# Side-chain swaps in an antibody against the prosolanapyrone synthase carrier domain

The target is the carrier domain of prosolanapyrone synthase from Alternaria solani: RTVALVTDAIVKTVAQMLFVDASGVDASRTVADYGVDSLIAAELRNWFNVAFGADVSMLEMLDTATSMKILANKIVDGA

The starting antibody Fv, with its heavy (H:) and light (L:) chains each numbered sequentially: VH: EVQLQQSGAELVKPGASVKLSCTASGFTSLGHPIHWVKQRPEQGLEWIGRILPYKGIIKYDPKFQGKATITADTSSNAAYLQLSSLTSEDTAVYFCARLTAGRAYWGQGTLVTVSS VL: DIVLTQSPASLAVSLGQRATISCRASESLTDDYFTNLHWYQQKPGQPPKLLIYRASRLASGIPTRFSGSGSRTDFTLTINPVEADDVATYYCQQGDSSSMAFGGGTKLEIK

A model of the two together, with the target as the first chain:
Amino acid sequence: RTVALVTDAIVKTVAQMLFVDASGVDASRTVADYGVDSLIAAELRNWFNVAFGADVSMLEMLDTATSMKILANKIVDGA
Amino acid sequence: EVQLQQSGAELVKPGASVKLSCTASGFTSLGHPIHWVKQRPEQGLEWIGRILPYKGIIKYDPKFQGKATITADTSSNAAYLQLSSLTSEDTAVYFCARLTAGRAYWGQGTLVTVSS
Amino acid sequence: DIVLTQSPASLAVSLGQRATISCRASESLTDDYFTNLHWYQQKPGQPPKLLIYRASRLASGIPTRFSGSGSRTDFTLTINPVEADDVATYYCQQGDSSSMAFGGGTKLEIK
């Protein structure tokens, strides 16, 4: 499992939740930049746990400095 | 909370154009797409298209290419739907919506009536 | 383009009974991550309201008598028991990377 693969999976999942294609989601941005609220963030957190065995806090999910690339690095490092 | 306020009803003549507005309140992020949906009287829902205002990325249903133009103004937190070359088939309620796989926020709808 | 076909077009059900509404997609809506089929309720003069998302998950504030099931191309919305407040038109909806589509709708009435 690589950072690139995890990043792509995060981007695709966020795009599906927003009903846009993956090209509309920039991995250097945060999930908060795309208007992800607490419900969608909770869904993403559950998905991180199921798909990667990762436990990402709600604060990290909604943090304005934590890009999707940074989340992917945390998931890879925590595995 | 999140609210989508749409502009008022329009009565327009065939061949004209109309521009409808949808203003979001209750949050300031425009990274979330805004969708436009048409519903003719006693008919189903038709997706027109969407805009991702932050990047200006727009997608239309092919049936509405050339008929509909979707724009956004991030400074006023608004999205717009322009309909051109109006005919009686364009008489409908037009909704804006912020749709996700888990939450849906709809405007109240704008009635456009095309009458000679 | 993905076409959603709902059946029946209209349905009359006695209070307290079960209503079953079908939605069939022209292509699979299930991928490795999610099933991209959602259900909405619309009453006259109102915008649609989300009932079920991702085939089977109940939206916030929706009673448990609404449920969804299915995968890939065949999906079902179930209302059990039907109450008077359920008189409405029901739509399935898909959203993917290329487009969004709604089913033709199913009108529910009390007989």

All structures and binding effects described here are computed rather than measured.

## Round 1: L:S97T

L:Ser97 in CDR-L3 only grazes the target's Val20 and Asp21. The predicted effect of threonine is neutral, so the parent sequence stays. L:Thr97 rests against target Gln16 and forms a backbone hydrogen bond with Asp21, but H:Ser29 loses its bond to target Gly35, which may cancel the gain.

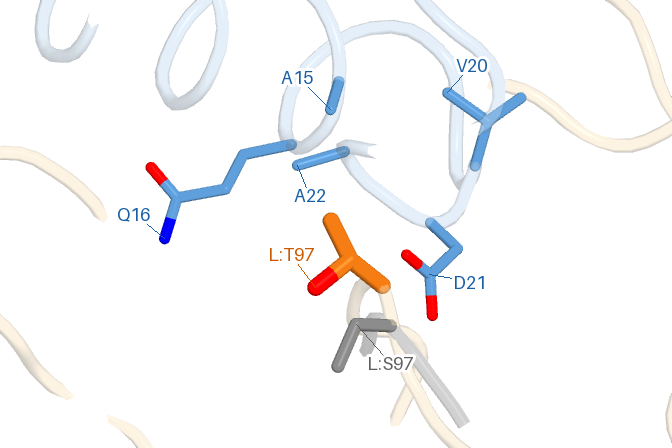
L:S97T beside target Gln16, Val20 and Asp21, with the old side chain gray, the new one orange and target residues blue. In every panel, a dashed line is a polar contact in that particular model; only those that persist from model to model count as bonds in the text.

## Round 2: H:H32N

H:His32 in CDR-H1 lies against target Leu18 and Gly35. Asparagine performs about equally in silico and is not kept. The smaller side chain merely brushes these residues and Tyr34, suggesting that the histidine's packing contributes little.

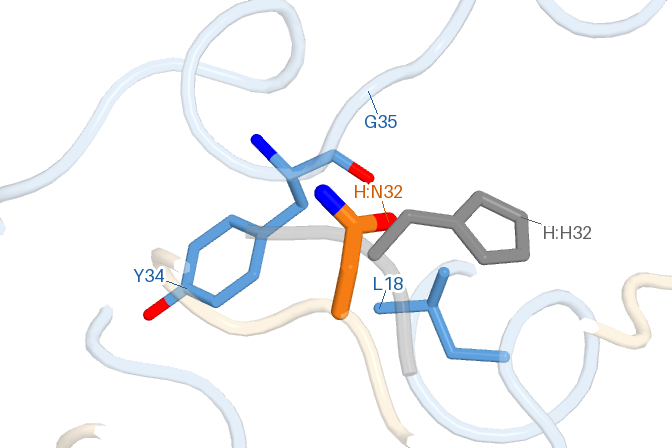
H:H32N with target Leu18, Tyr34 and Gly35.

## Round 3: H:A101L

H:Ala101 in CDR-H3 contacts target Phe19 and makes a backbone hydrogen bond with Met17. The leucine variant is a far better predicted binder and becomes the parent sequence.

H:Leu101 keeps the backbone bond and now packs against target Met17 and Glu43. Its longer hydrophobic side chain probably covers the methionine and the carbon stem of the glutamate, surfaces beyond alanine's reach. Elsewhere, H:Leu30 settles against target Arg29, Asp33 and Tyr34, while H:Ser29 gives up its hydrogen bonds.

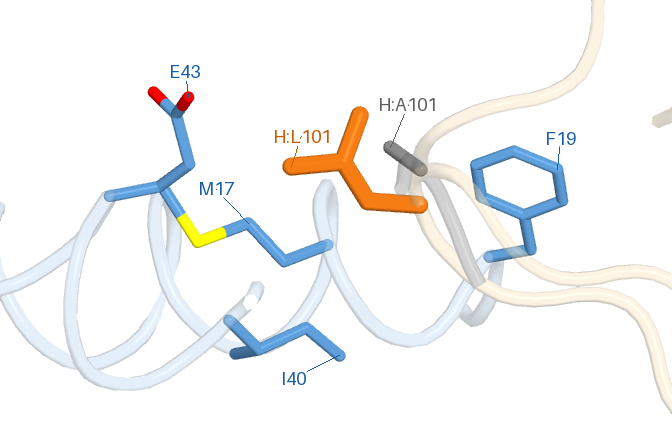
H:A101L among target Met17, Phe19, Ile40 and Glu43.

## Round 4: L:F34W

L:Phe34 in CDR-L1 nestles against target Thr13, Gln16, Met17 and Trp47. With tryptophan, the predicted effect is strongly negative, and the swap is dropped. The larger ring gains a hydrogen bond to Gln16 but leaves Trp47, and H:Arg50 loses its salt bridge to target Asp21. The extra bulk may disturb how the wider interface sits.

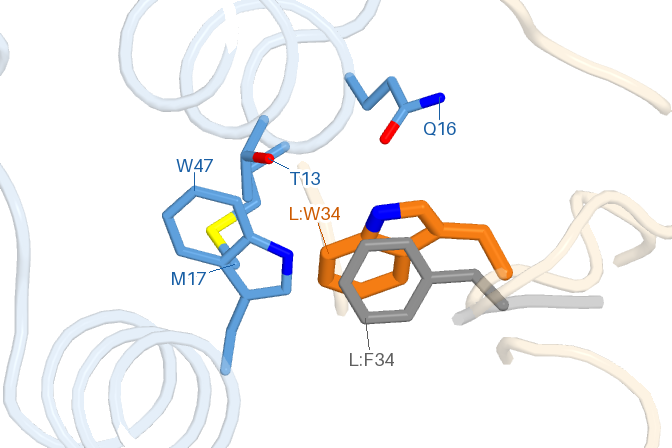
L:F34W with target Thr13, Gln16, Met17 and Trp47.

## Round 5: L:N36Q

L:Asn36 in CDR-L1 makes only glancing contact with target Gln16. Glutamine underperforms in silico, so asparagine stays. The longer amide touches Gln16 just as faintly, and the contacts do not explain the loss.

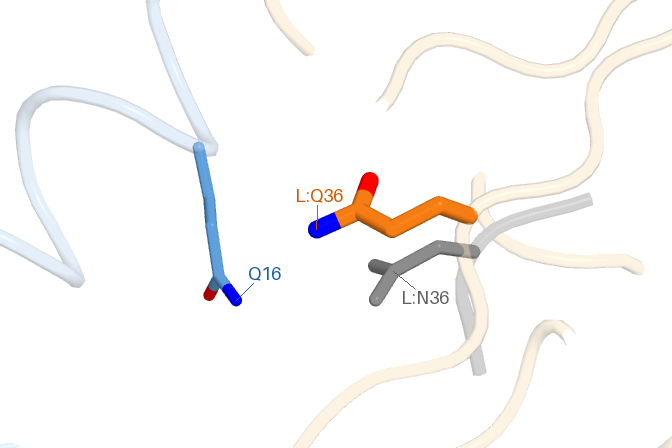
L:N36Q near target Gln16.

## Round 6: H:L101S

H:Leu101 lies against target Met17 and Glu43 and bonds to the Met17 backbone. Serine gives a poorer predicted binder and is discarded. It retains the bond and touches Met17 and Phe19, but misses Glu43, and H:Leu30 loses its packing. A small polar side chain apparently cannot replace leucine's hydrophobic reach.

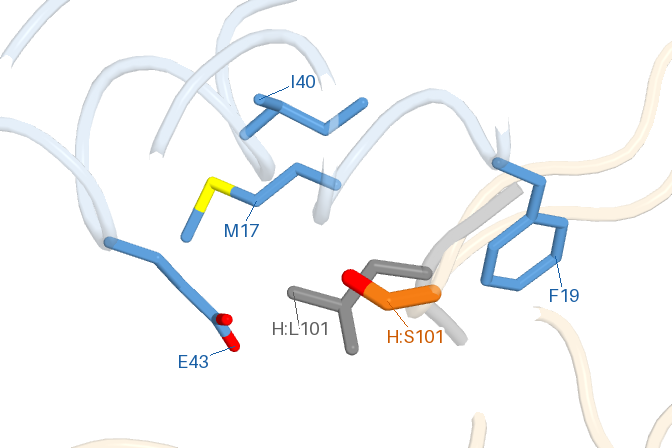
H:L101S among target Met17, Phe19, Ile40 and Glu43.

## Round 7: H:P33F/H:I57H/H:G102Q

H:Pro33 in CDR-H1 rests on target Val20, H:Ile57 in CDR-H2 skims Ser23 and Gly24, and H:Gly102 in CDR-H3 grazes Leu39. Together the swaps underperform by a wide margin in silico, and none is kept. The variant cannot be placed reliably on the target, so its contacts are unknown. Crowding by larger side chains is plausible, but no single swap can be blamed.

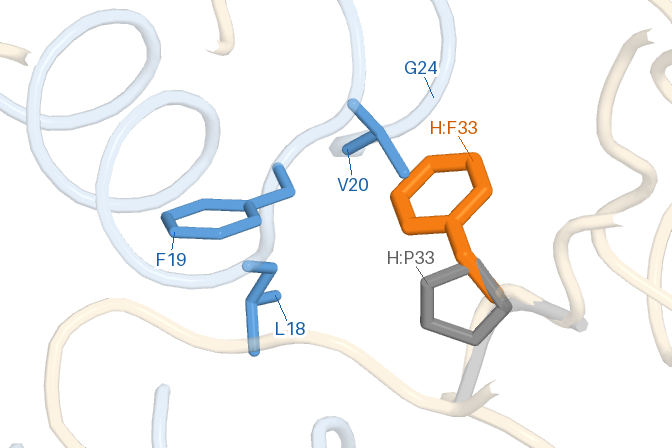
H:P33F, with the variant laid onto the parent's pose, near target Leu18, Phe19, Val20 and Gly24.

## Round 8: H:L101Y

Tyrosine now replaces H:Leu101, which spans target Met17 and Glu43. The predicted effect is negative, and leucine remains. H:Tyr101 preserves the Met17 contacts but loses Glu43, while L:Tyr53 comes away from target Leu39. Size alone seems insufficient, and a flat, rigid ring may fit here less well than a flexible aliphatic chain.

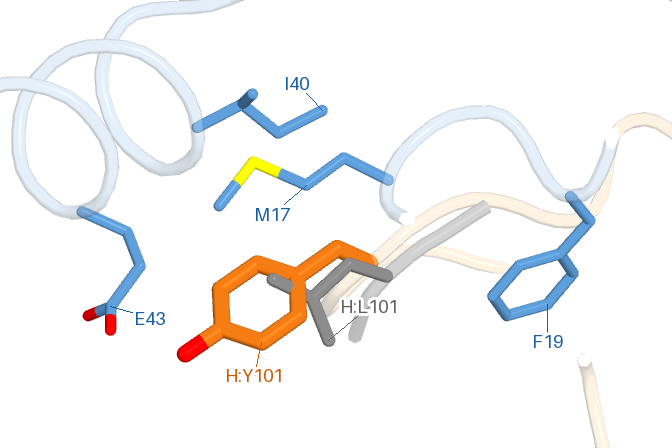
H:L101Y among target Met17, Phe19, Ile40 and Glu43.

## Round 9: H:L52N/H:K55V/H:L101I

In CDR-H2, H:Leu52 covers target Val20 and Gly24, and H:Lys55 brushes Ser23, Gly24 and Asp26. H:Leu101 contacts target Met17 and Glu43. The combination is a poorer predicted binder and is set aside.

H:Asn52 and H:Val55 hardly reach the target, and H:Ile101 trades Glu43 for Phe19. Lost hydrophobic packing at H:52 or altered branching at H:101 could be responsible, but their effects cannot be separated.

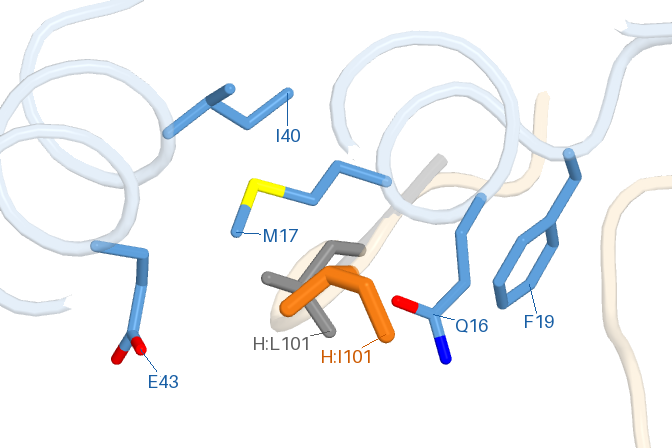
H:L101I with target Gln16, Met17, Phe19, Ile40 and Glu43.

## Round 10: H:R50F

H:Arg50 in CDR-H2 leans on target Val20 and forms a salt bridge with Asp21. Phenylalanine underperforms in silico and is not adopted. Its ring still meets Val20 but cannot pair with the aspartate, so the missing positive charge is the likely cost.

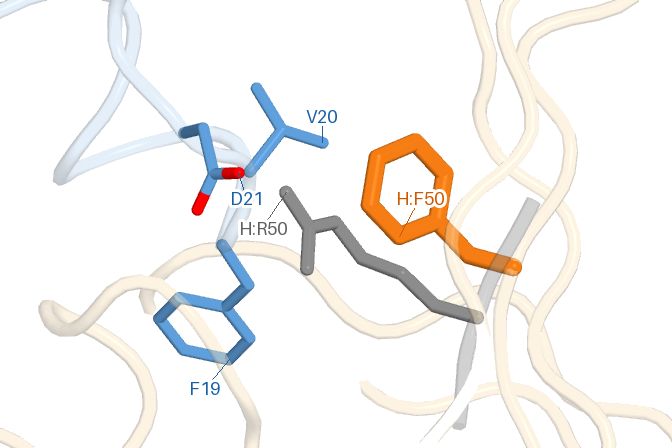
H:R50F beside target Phe19, Val20 and Asp21.

## Round 11: H:R98Q

H:Arg98 in CDR-H3 has no lasting contact with the target in this parent. Glutamine has a negative predicted effect, so arginine stays. The new residue also makes no stable contact, but H:Arg50 slips off target Val20 and H:Thr100 off Leu18. The arginine may act indirectly, by supporting the loop's shape.

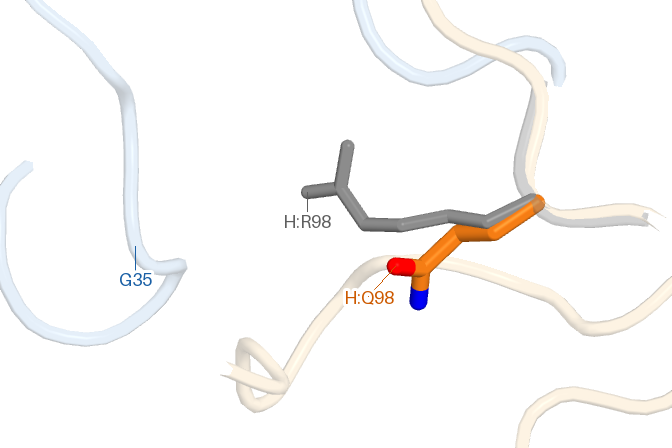
H:R98Q near target Gly35.

## Round 12: H:G31Y/H:L99H/H:G102D

H:Gly31 in CDR-H1 lightly touches target Leu18, Asp33 and Tyr34. In CDR-H3, H:Leu99 presses against target Phe19 and H:Gly102 grazes Leu39. The variant is a poorer predicted binder, leaving the parent sequence unchanged.

H:Tyr31 hydrogen-bonds to target Arg29 and meets Tyr34, but H:His99 nearly loses Phe19 and H:Asp102 finds no stable partner. The antibody shifts, and H:Leu30 loses its packing. These losses seem to outweigh the new contacts, though no swap is isolated.

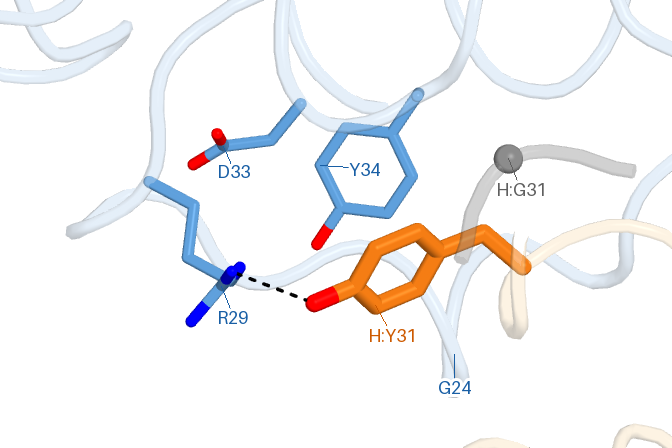
H:G31Y with target Gly24, Arg29, Asp33 and Tyr34.

## Round 13: H:I57T

H:Ile57 just reaches target Ser23 and Gly24. The threonine variant underperforms in silico and is dropped. H:Thr57 has no consistent target contact, though so small a change hardly explains the result.

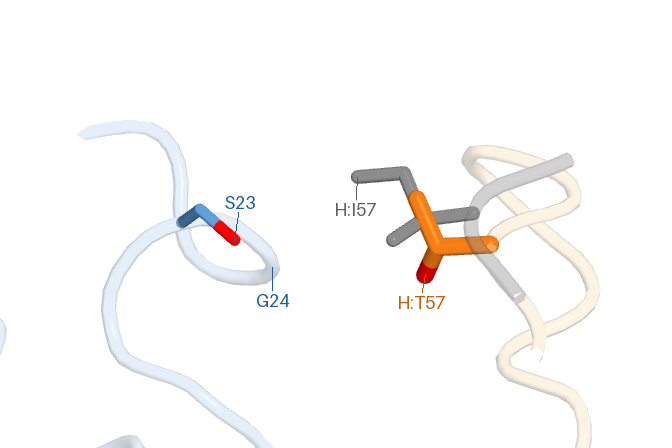
H:I57T near target Ser23 and Gly24.

## Round 14: H:L52W

H:Leu52 sits against target Val20 and Gly24. Tryptophan outperforms it in silico and joins H:Leu101 in the parent sequence. The indole keeps both contacts and extends to target Val25 and Tyr34, probably covering this largely nonpolar patch more fully. Hydrogen bonds also appear from H:Leu30 to target Asp33 and from H:Tyr54 to Arg29, although some light-chain contacts fade.

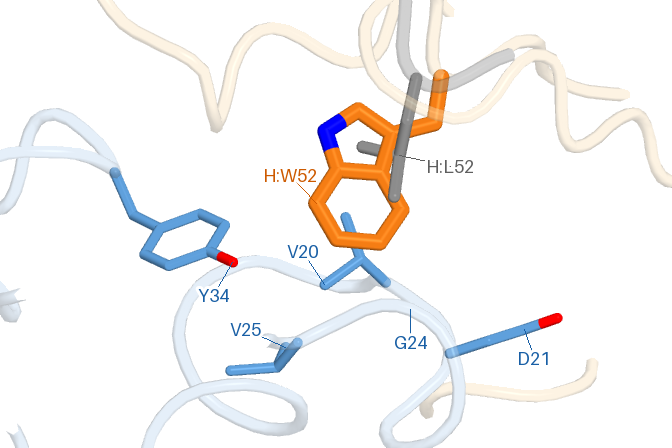
H:L52W among target Val20, Asp21, Gly24, Val25 and Tyr34.

## Round 15: H:P33A/H:P53I/L:G95A

H:Pro33 contacts target Val20, H:Pro53 in CDR-H2 has no stable target partner, and L:Gly95 in CDR-L3 skims Phe19. The predicted effect is positive, and all three swaps enter the parent sequence.

The added methyl group of L:Ala95 meets target Phe19, while H:Ala33 only brushes Val20 and H:Ile53 stays off the target. Nearby, H:Arg50 regains Val20, H:Trp52 reaches Asp21 and H:Lys55 bonds to the Gly24 backbone. Removing the prolines may let the loops settle differently, but the credit belongs to the set.

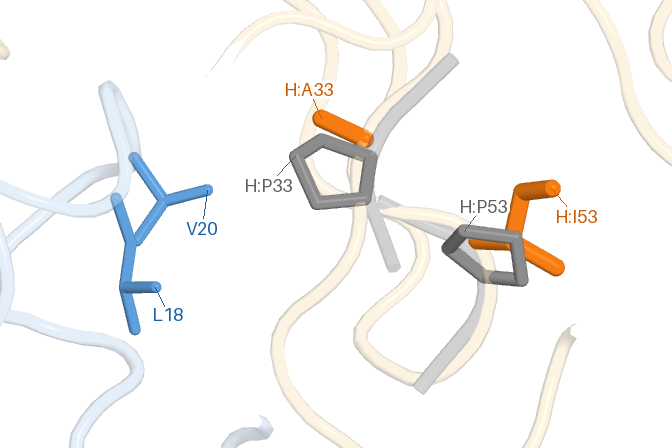
H:P33A/H:P53I with target Leu18 and Val20.

## Round 16: L:F34W/L:R57K/L:M100N

L:Phe34 touches target Thr13, Met17 and Trp47. L:Arg57 in CDR-L2 lies along target Glu43 and forms a salt bridge with it, while L:Met100 in CDR-L3 now lacks a stable contact. The variant is a comparable predicted binder and is not carried forward.

L:Trp34 adds target Gln16, L:Lys57 keeps the salt bridge without the packing, and L:Asn100 remains out of contact. Conserving the aromatic ring and the charge may explain the tolerance.

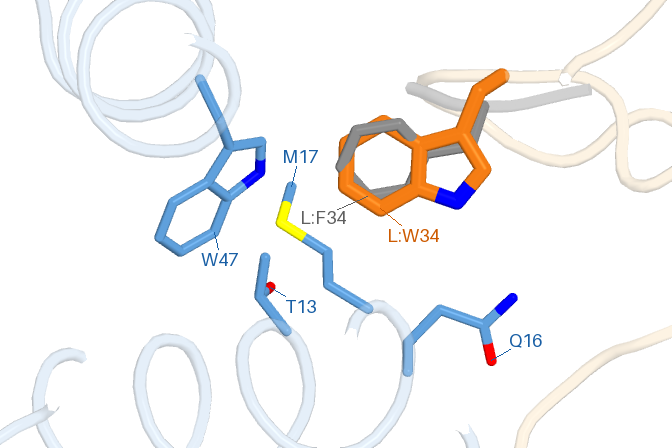
L:F34W beside target Thr13, Gln16, Met17 and Trp47.

## Round 17: L:F34W

Tryptophan alone replaces L:Phe34, which contacts target Thr13, Met17 and Trp47. Predicted binding is essentially unchanged, and phenylalanine stays. L:Trp34 gains Gln16 and loses Trp47. The same swap also loses Trp47 in round 4, so that loss alone cannot explain the earlier large penalty. The effect appears to depend on the surrounding sequence.

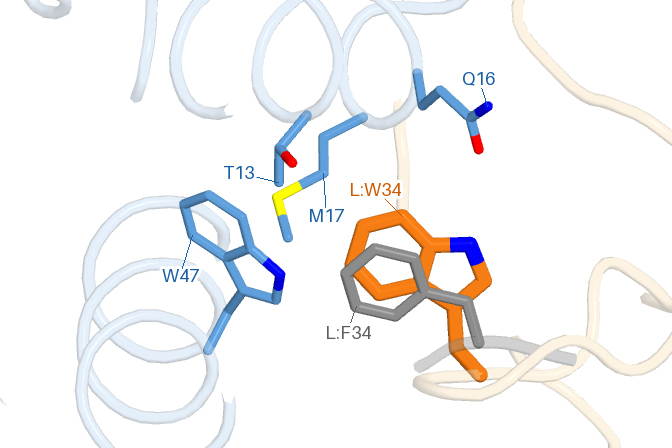
L:F34W among target Thr13, Gln16, Met17 and Trp47.

## The resulting design

The best design comes from round 15 and carries H:P33A/H:L52W/H:P53I/H:A101L/L:G95A. It is a far better predicted binder than the starting antibody, and its interface is modelled with confidence.

Its sequence is: VH: EVQLQQSGAELVKPGASVKLSCTASGFTSLGHAIHWVKQRPEQGLEWIGRIWIYKGIIKYDPKFQGKATITADTSSNAAYLQLSSLTSEDTAVYFCARLTLGRAYWGQGTLVTVSS VL: DIVLTQSPASLAVSLGQRATISCRASESLTDDYFTNLHWYQQKPGQPPKLLIYRASRLASGIPTRFSGSGSRTDFTLTINPVEADDVATYYCQQADSSSMAFGGGTKLEIK

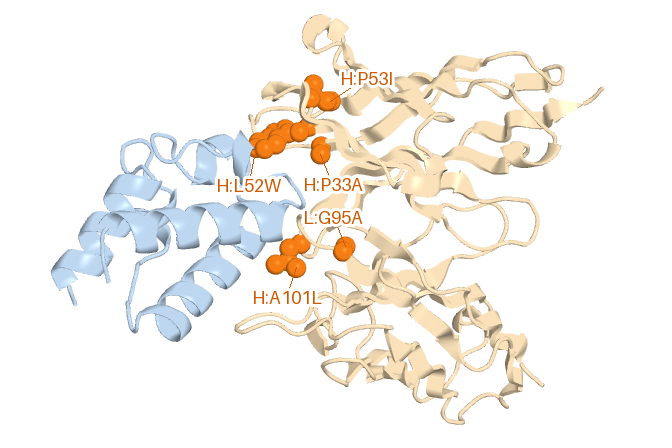
The whole final complex, with the target pale blue, the antibody pale orange and side chains that differ from the start as orange spheres.

## What this target wants from a binder

The predictions favor well-fitted hydrophobic side chains around the target's stretch from Met17 to Val20. The clearest preferences are leucine at H:101, spanning Met17 and Glu43, and tryptophan at H:52, spreading from Val20 to Tyr34. H:Leu99 and L:Ala95 meet target Phe19. Further out, H:Leu30 covers target Arg29, Asp33 and Tyr34, while the aromatic L:Tyr33 and L:Phe34 meet Trp47.

The modelled interface also favors positive charges opposite the target's acidic residues: H:Arg50 and H:Lys59 at Asp21, H:Arg103 at Asp37, and L:Arg54 and L:Arg57 at Glu43.

The predictions argue against alanine, serine or tyrosine at H:101, and against trading the charge at H:50 for a ring. Tryptophan at L:34 is neutral at best, and both combinations that replace H:Gly102 fare poorly, though neither isolates it. Finally, little direct contact does not make a position free to change: the predictions favor H:Arg98, H:Ile57 and L:Asn36 over the replacements tried.